Student: An aspartate sits among aromatic rings at this site on a DUF1684 domain-containing protein from Chitinophagaceae.

The target is: MKKEILIFLFTLIAGAAAAQTTYRDSLERFLKNYVKEHQVVPEVDKKYFRFFPVDEQYRVVADFTPATDTAWFEIPTSSGKNKKYRAYGRLHFSINGQQLELTVYQSHFLMQYNQYWNYLFLPFKDATNGKETYETGRYLDLKTTDIKNNRLTLDFNKAYNPYCAYVATGYSCPVPPKENHLPVAIKAGEQKFAKPHR

The starting minibinder is: MRYLIRMIESMTLKRLIKFLKRMKKRFKKYKSVKKTLAKAIKKLKKRYAEGDDDDESEERKEIVDKVLPALKIGFALEQ

Folding the sequences together gives this model.
Amino acid sequence: MKKEILIFLFTLIAGAAAAQTTYRDSLERFLKNYVKEHQVVPEVDKKYFRFFPVDEQYRVVADFTPATDTAWFEIPTSSGKNKKYRAYGRLHFSINGQQLELTVYQSHFLMQYNQYWNYLFLPFKDATNGKETYETGRYLDLKTTDIKNNRLTLDFNKAYNPYCAYVATGYSCPVPPKENHLPVAIKAGEQKFAKPHR
Amino acid sequence: MRYLIRMIESMTLKRLIKFLKRMKKRFKKYKSVKKTLAKAIKKLKKRYAEGDDDDESEERKEIVDKVLPALKIGFALEQ
Repeated sequence: MKKEILIFLFTLIAGAAAAQTTYRDSLERFLKNYVKEHQVVPEVDKKYFRFFPVDEQYRVVADFTPATDTAWFEIPTSSGKNKKYRAYGRLHFSINGQQLELTVYQSHFLMQYNQYWNYLFLPFKDATNGKETYETGRYLDLKTTDIKNNRLTLDFNKAYNPYCAYVATGYSCPVPPKENHLPVAIKAGEQKFAKPHR
Repeated sequence: MRYLIRMIESMTLKRLIKFLKRMKKRFKKYKSVKKTLAKAIKKLKKRYAEGDDDDESEERKEIVDKVLPALKIGFALEQ
């Protein structure tokens, strides 16, 4: 094989490897910052954060459709208090060939403020809850401005625990609505906090 | 500080008061931040003593308008 062809092929392989490590490095930095900036878990306990290995199969492109019923309603929370949300729309995506849907919501409280006008909340359950992940579900944060041409990158590697996963009281953590209970295992994002009980 | 608003939104009133007291101690060197936090704590304590934990009270709305900017300033000044 000519040296020029071999150098060219090596350059292409190195470029593809660099692109994969760039995403992995960016997400690992995101998770390191999530842990560093966490205000609920004290510094001495931050060693007990657990995450699935970053897995790009759980970073998908979702199709967005606007909600047809946007009335305010109450979502139950762990404390027994309800919090007001409205559906903003549905995300349609597939994982391992299975078609899935999730509803994204707007918080009534946040919609009172211009600075949070584009905030979306995505509470969900999946088959990992109570096994690898926190028993009642996990969250994703999205923005309306992330939706381009009715599409949005949905990255479950960024899924995080409700604060109720770390402390018994003091938080009213929304319980994912039944429509957001996925029938598959989402093996990405934050896992059970590993601090021993008792 | 991307999760700060979610944390504050989910806190009970008692937890929010405890958090703001901790931040007031952390940022004691930054007098403007400390003063903003002290005012918020006083208002929230009064509402707590009255037995009212309305998630959308005017005192909670002031957290978004006044306290969150002050917290962001305090975190930035520590660097």

How do they meet?

Tutor: That aspartate, target D141, pairs with R6 on the binder's first helix. Nearby, a binder loop follows target G170 to S172, while helix 4 lies against target Y113. All structures and outcomes here are computed, and none is measured.

Student: In helix 1, binder Y3 touches target Y34, Y160 and Y163, and I5 touches target L110 and Y116. Would Y3K with I5K mature affinity?

Tutor: No, predicted affinity erodes sharply, and no reliable binding arrangement emerges. Charged lysines probably suit these hydrophobic surfaces poorly, though either mutation could be responsible.

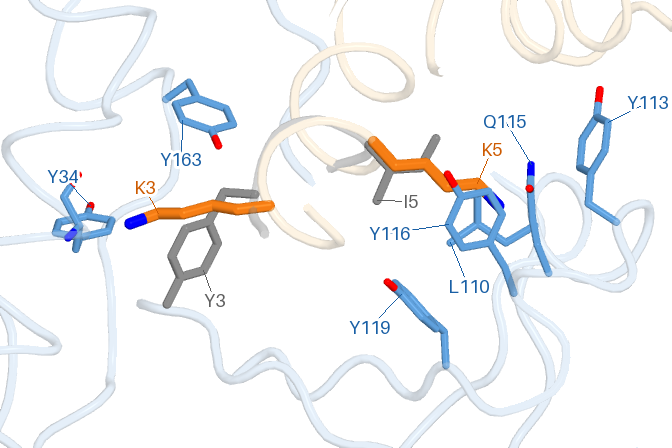
Y3K and I5K are overlaid on the earlier pose near target Y34, L110 and Y116, with old side chains gray, new ones orange and target residues blue. These views use one predicted model apiece and draw its polar contacts as dashes; the discussion ignores those that don't recur across predictions.

Student: Binder R15 contacts target T169 through Y171, and E56 hydrogen-bonds to target H108 and F109. Does R15A with E56D push affinity up or down?

Tutor: Neither direction, the prediction suggests. Alanine still touches G170, and the shorter aspartate keeps H108 but loses F109. The lost contacts seem dispensable.

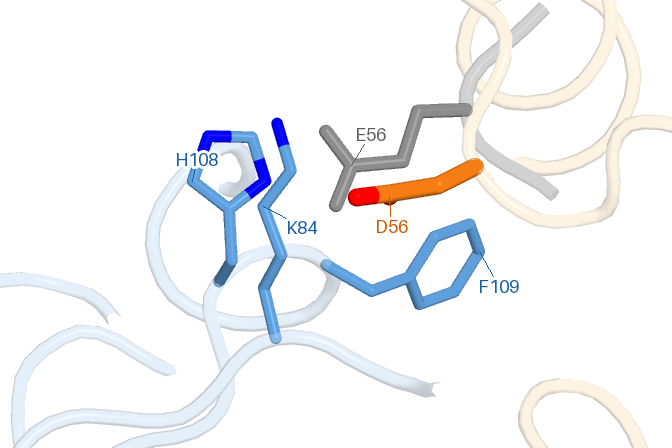
E56D is shown with target K84, H108 and F109.

Student: From the same arginine and glutamate, is R15K with E56D likely to gain or lose affinity?

Tutor: Likely neither; modelled affinity holds. Lysine lies against target G170 and Y171, and aspartate against H108. Arginine's bond to the T169 backbone again looks unnecessary.

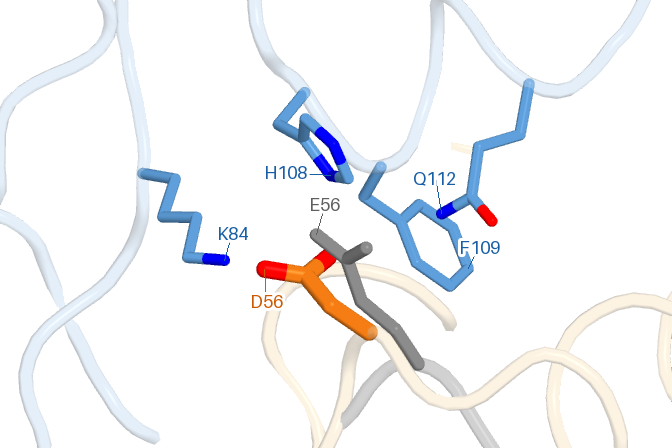
E56D is shown with target H108, F109 and Q112.

Student: Binder loop residue D55 forms salt bridges with target K81 and K83, while L68 in helix 4 grazes target Y116. Would D55Y with L68M bind weaker or stronger?

Tutor: Roughly equally, by prediction. Tyrosine rests against target K83 and F109, perhaps offsetting the lost charge pairing, and methionine remains peripheral.

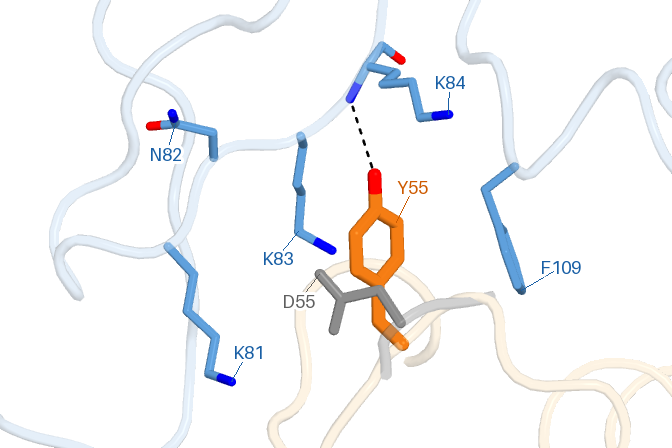
D55Y is shown with target K81, K83 and F109.

Student: Y3L with D55Q replaces the ring against target Y34 and that same lysine-paired acid. Which binds more tightly, this variant or the working design?

Tutor: The working design, still the starting sequence, is predicted to. Leucine meets target Y119 instead of Y34 and Y160, while glutamine touches K83 and bonds to S172. Lost aromatic packing may matter, since the previous step tolerates losing the acid, but the mutations aren't separated.

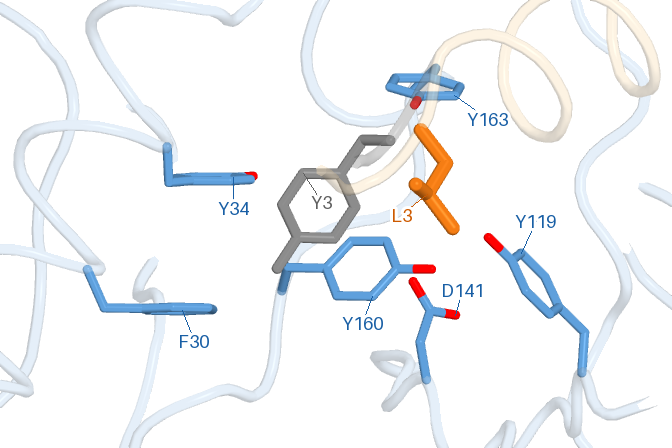
Y3L is shown with target Y34, Y119 and Y160.

Student: Binder loop residue M11 leans on target Y171. Does M11A help or hurt?

Tutor: It helps predicted binding and joins the working design. Alanine still touches Y171, while binder Y3 shifts toward target N33 and E37. A small side chain may let the loop settle more comfortably.

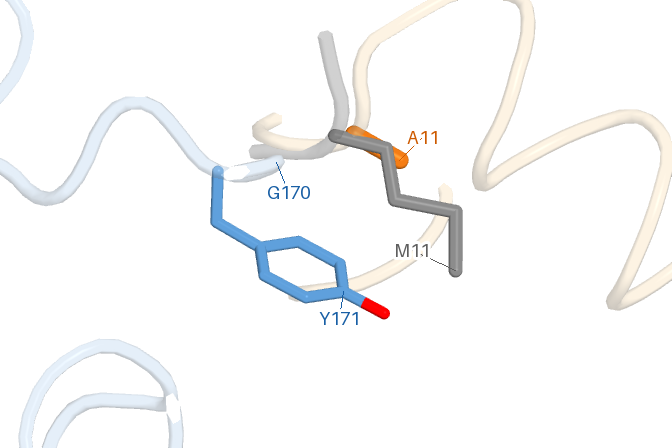
M11A is shown with target G170 and Y171.

Student: Binder R2 now only brushes target D141, and V64 touches target Y113. Would R2Y with V64Y count as affinity maturation?

Tutor: No, computed affinity falls steeply. Y2 reaches target N118, Y119, D141 and K143, and Y64 spreads across F109, L110, Y113 and Y116. Those added contacts don't explain the loss, though either ring might disturb how the binder sits.

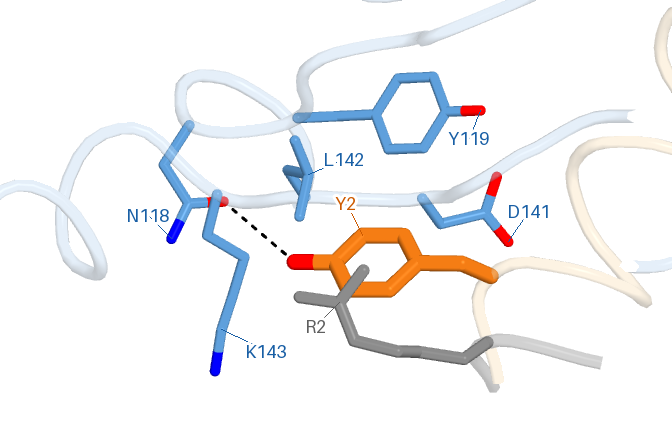
R2Y is shown with target N118, Y119, D141 and K143.

Student: Binder S10, ending helix 1, bonds to the target S172 backbone through both its backbone and its hydroxyl. Does S10Q move affinity up or down?

Tutor: Down, in the prediction. Glutamine keeps the backbone pairing and reaches target P174, but loses the side-chain bond. It may fit this spot less comfortably.

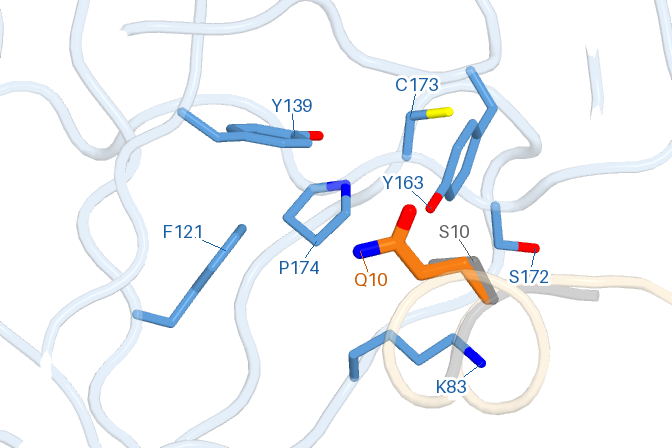
S10Q is shown with target Y163, S172 and P174.

Student: L4V with S10E changes that serine and a binder leucine touching target Q39. Is a gain or a loss likely?

Tutor: Neither; affinity is expected to hold. Valine skims target Y116, while glutamate keeps the S172 backbone pairing and touches P174. So length alone cannot explain glutamine's result, unless L4V compensates here.

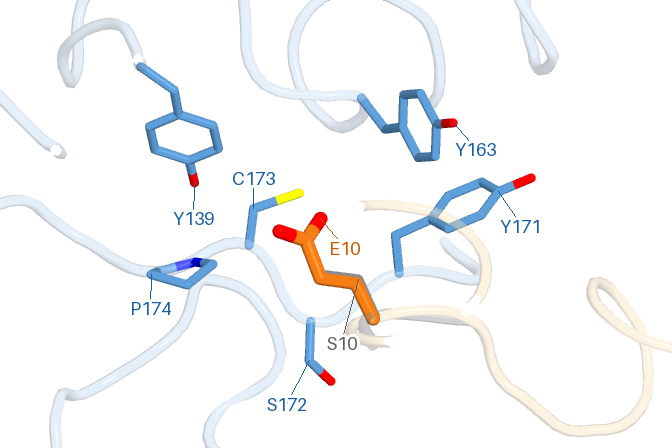
S10E is shown with target Y163, S172 and P174.

Student: Binder R6 currently bonds to target Y119 amid F121, Y139, Y160 and Y163, and R22 in helix 2 bonds to target Q39. Would R6T with R22A bind weaker or stronger?

Tutor: Weaker, the modelling suggests. Threonine bonds to target Y116 instead, and alanine makes no lasting contact. Arginine's reach probably matters at one position or both.

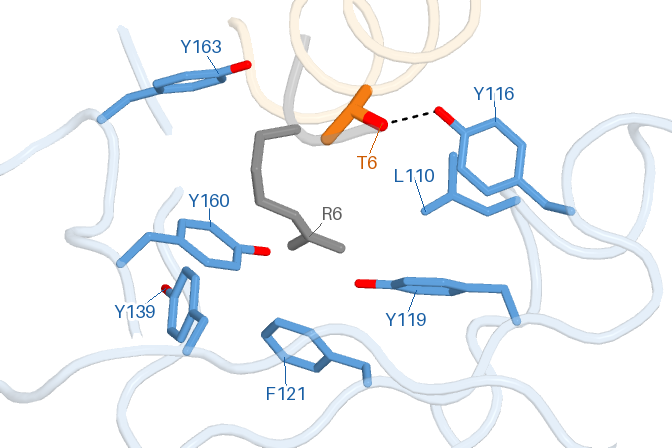
R6T is shown with target Y116, Y119 and F121.

Student: Binder R15 still contacts target T169 through Y171, while R60 in helix 4 has no stable partner. Which binds more tightly, R15G with R60Y or the working design?

Tutor: The variant, by prediction, so both mutations are carried forward with M11A. Glycine hardly reaches target G170, tyrosine lies against F109, and binder R6 regains its salt bridge to D141. The aromatic contact is a plausible cause, but this step doesn't isolate it.

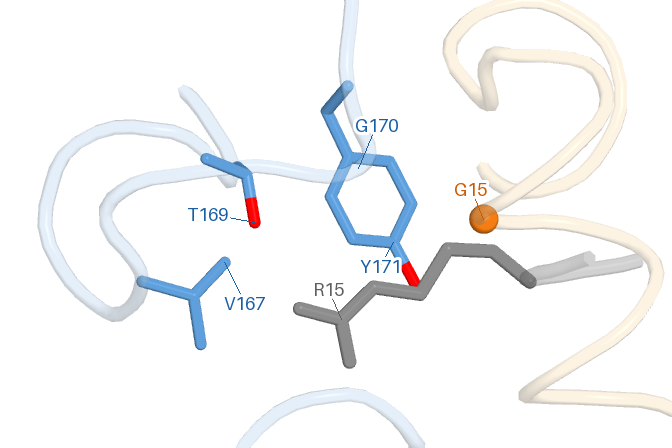
R15G is shown with target T169, G170 and Y171.

Student: Binder S10 now touches target Y163 as well as bonding to S172. Does S10A help or hurt?

Tutor: Neither, as computed, so serine stays. Alanine preserves the Y163 contact and the backbone pairing, suggesting that the hydroxyl is optional.

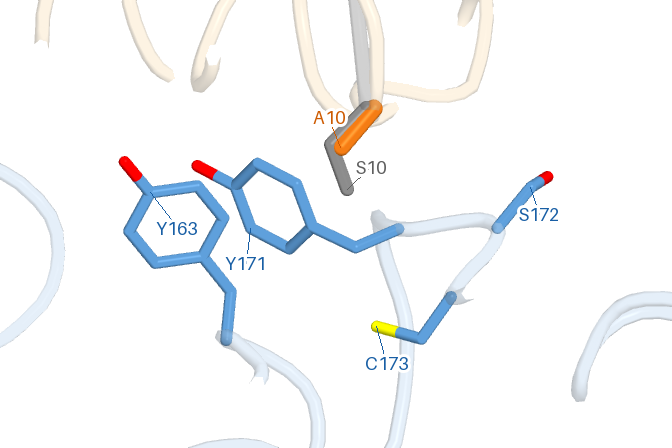
S10A is shown with target Y163 and S172.

Student: Binder R6 engages target L120, F121 and D141, while D55 engages target K81, K83 and F109. Would R6N with D55W mature affinity?

Tutor: No, it erodes predicted affinity. Asparagine keeps just a hydrogen bond to D141, and tryptophan rests on K81. Both positions lose salt bridges. Since D55Y is tolerated, I suspect position 6, without proof.

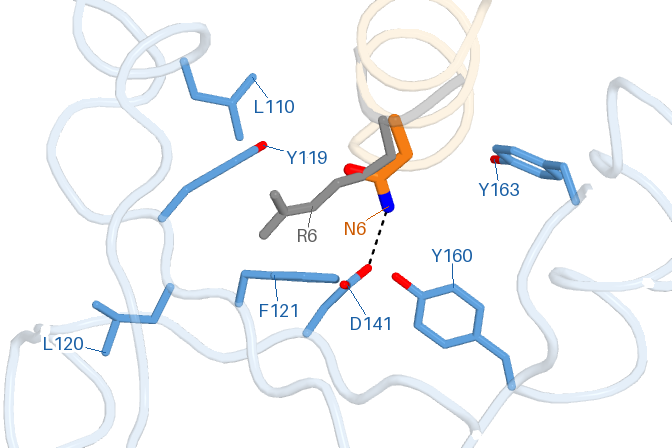
R6N is shown with target L120, F121 and D141.

Student: Binder I5 nestles against target L110 and Y116. Does I5L send affinity up or down?

Tutor: Down, according to the model. Leucine adds target Y113 and Q115, but binder Y3 loses target Y34, and binder R6 loses target L120 and F121. Moving the side chain's branch point may shift the helix at its neighbours' expense.

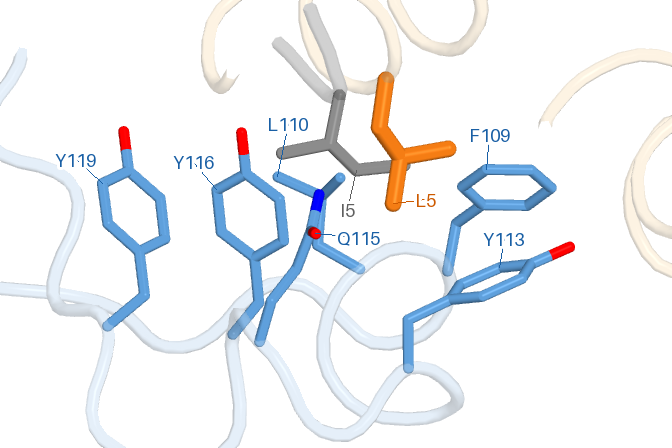
I5L is shown with target L110, Y113, Q115 and Y116.

Student: Binder R26 in helix 2 hydrogen-bonds to target Q39. Is R26N likely to gain or lose affinity?

Tutor: Likely neither; predicted affinity holds and the working design stays. Asparagine has no persistent target contact, so that bond probably contributes little.

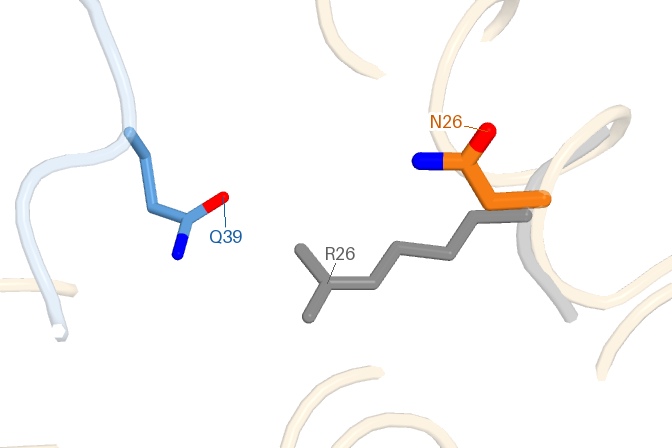
R26N is shown with target Q39.

Student: Which design comes out best overall?

Tutor: The one carrying M11A, R15G and R60Y, which is predicted to bind far better than the start, with a confidently modelled interface.

Its sequence is: MRYLIRMIESATLKGLIKFLKRMKKRFKKYKSVKKTLAKAIKKLKKRYAEGDDDDESEEYKEIVDKVLPALKIGFALEQ

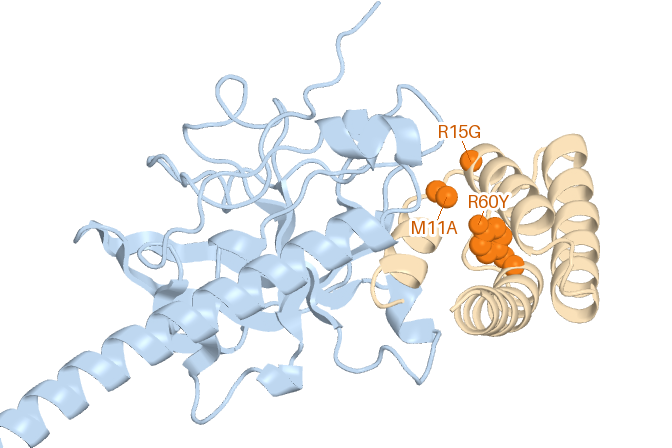
The final complex shows the target in pale blue and the binder in pale orange, with side chains changed from the start as orange spheres.

Student: What does this target want from a binder?

Tutor: The predictions favor a first helix with isoleucine at 5 against target L110 and Y116, where even leucine does worse. They also favor tyrosine at 3 against target Y34 and arginine at 6 reaching target F121 and D141, though that evidence comes from paired mutations.

Along target G170 to S172, they favor keeping the backbone bonds from binder positions 10 and 12, with a small alanine at 11. Position 10 accepts serine or alanine. Glycine at 15 and tyrosine at 60, the latter against target F109, are favored together. Binder positions 26 and 56 look more forgiving.

They disfavor glutamine at 10, lysines together at 3 and 5, and tyrosines together at 2 and 64. Extra contacts alone don't predict tighter binding, particularly when they come at the cost of the first helix's fit.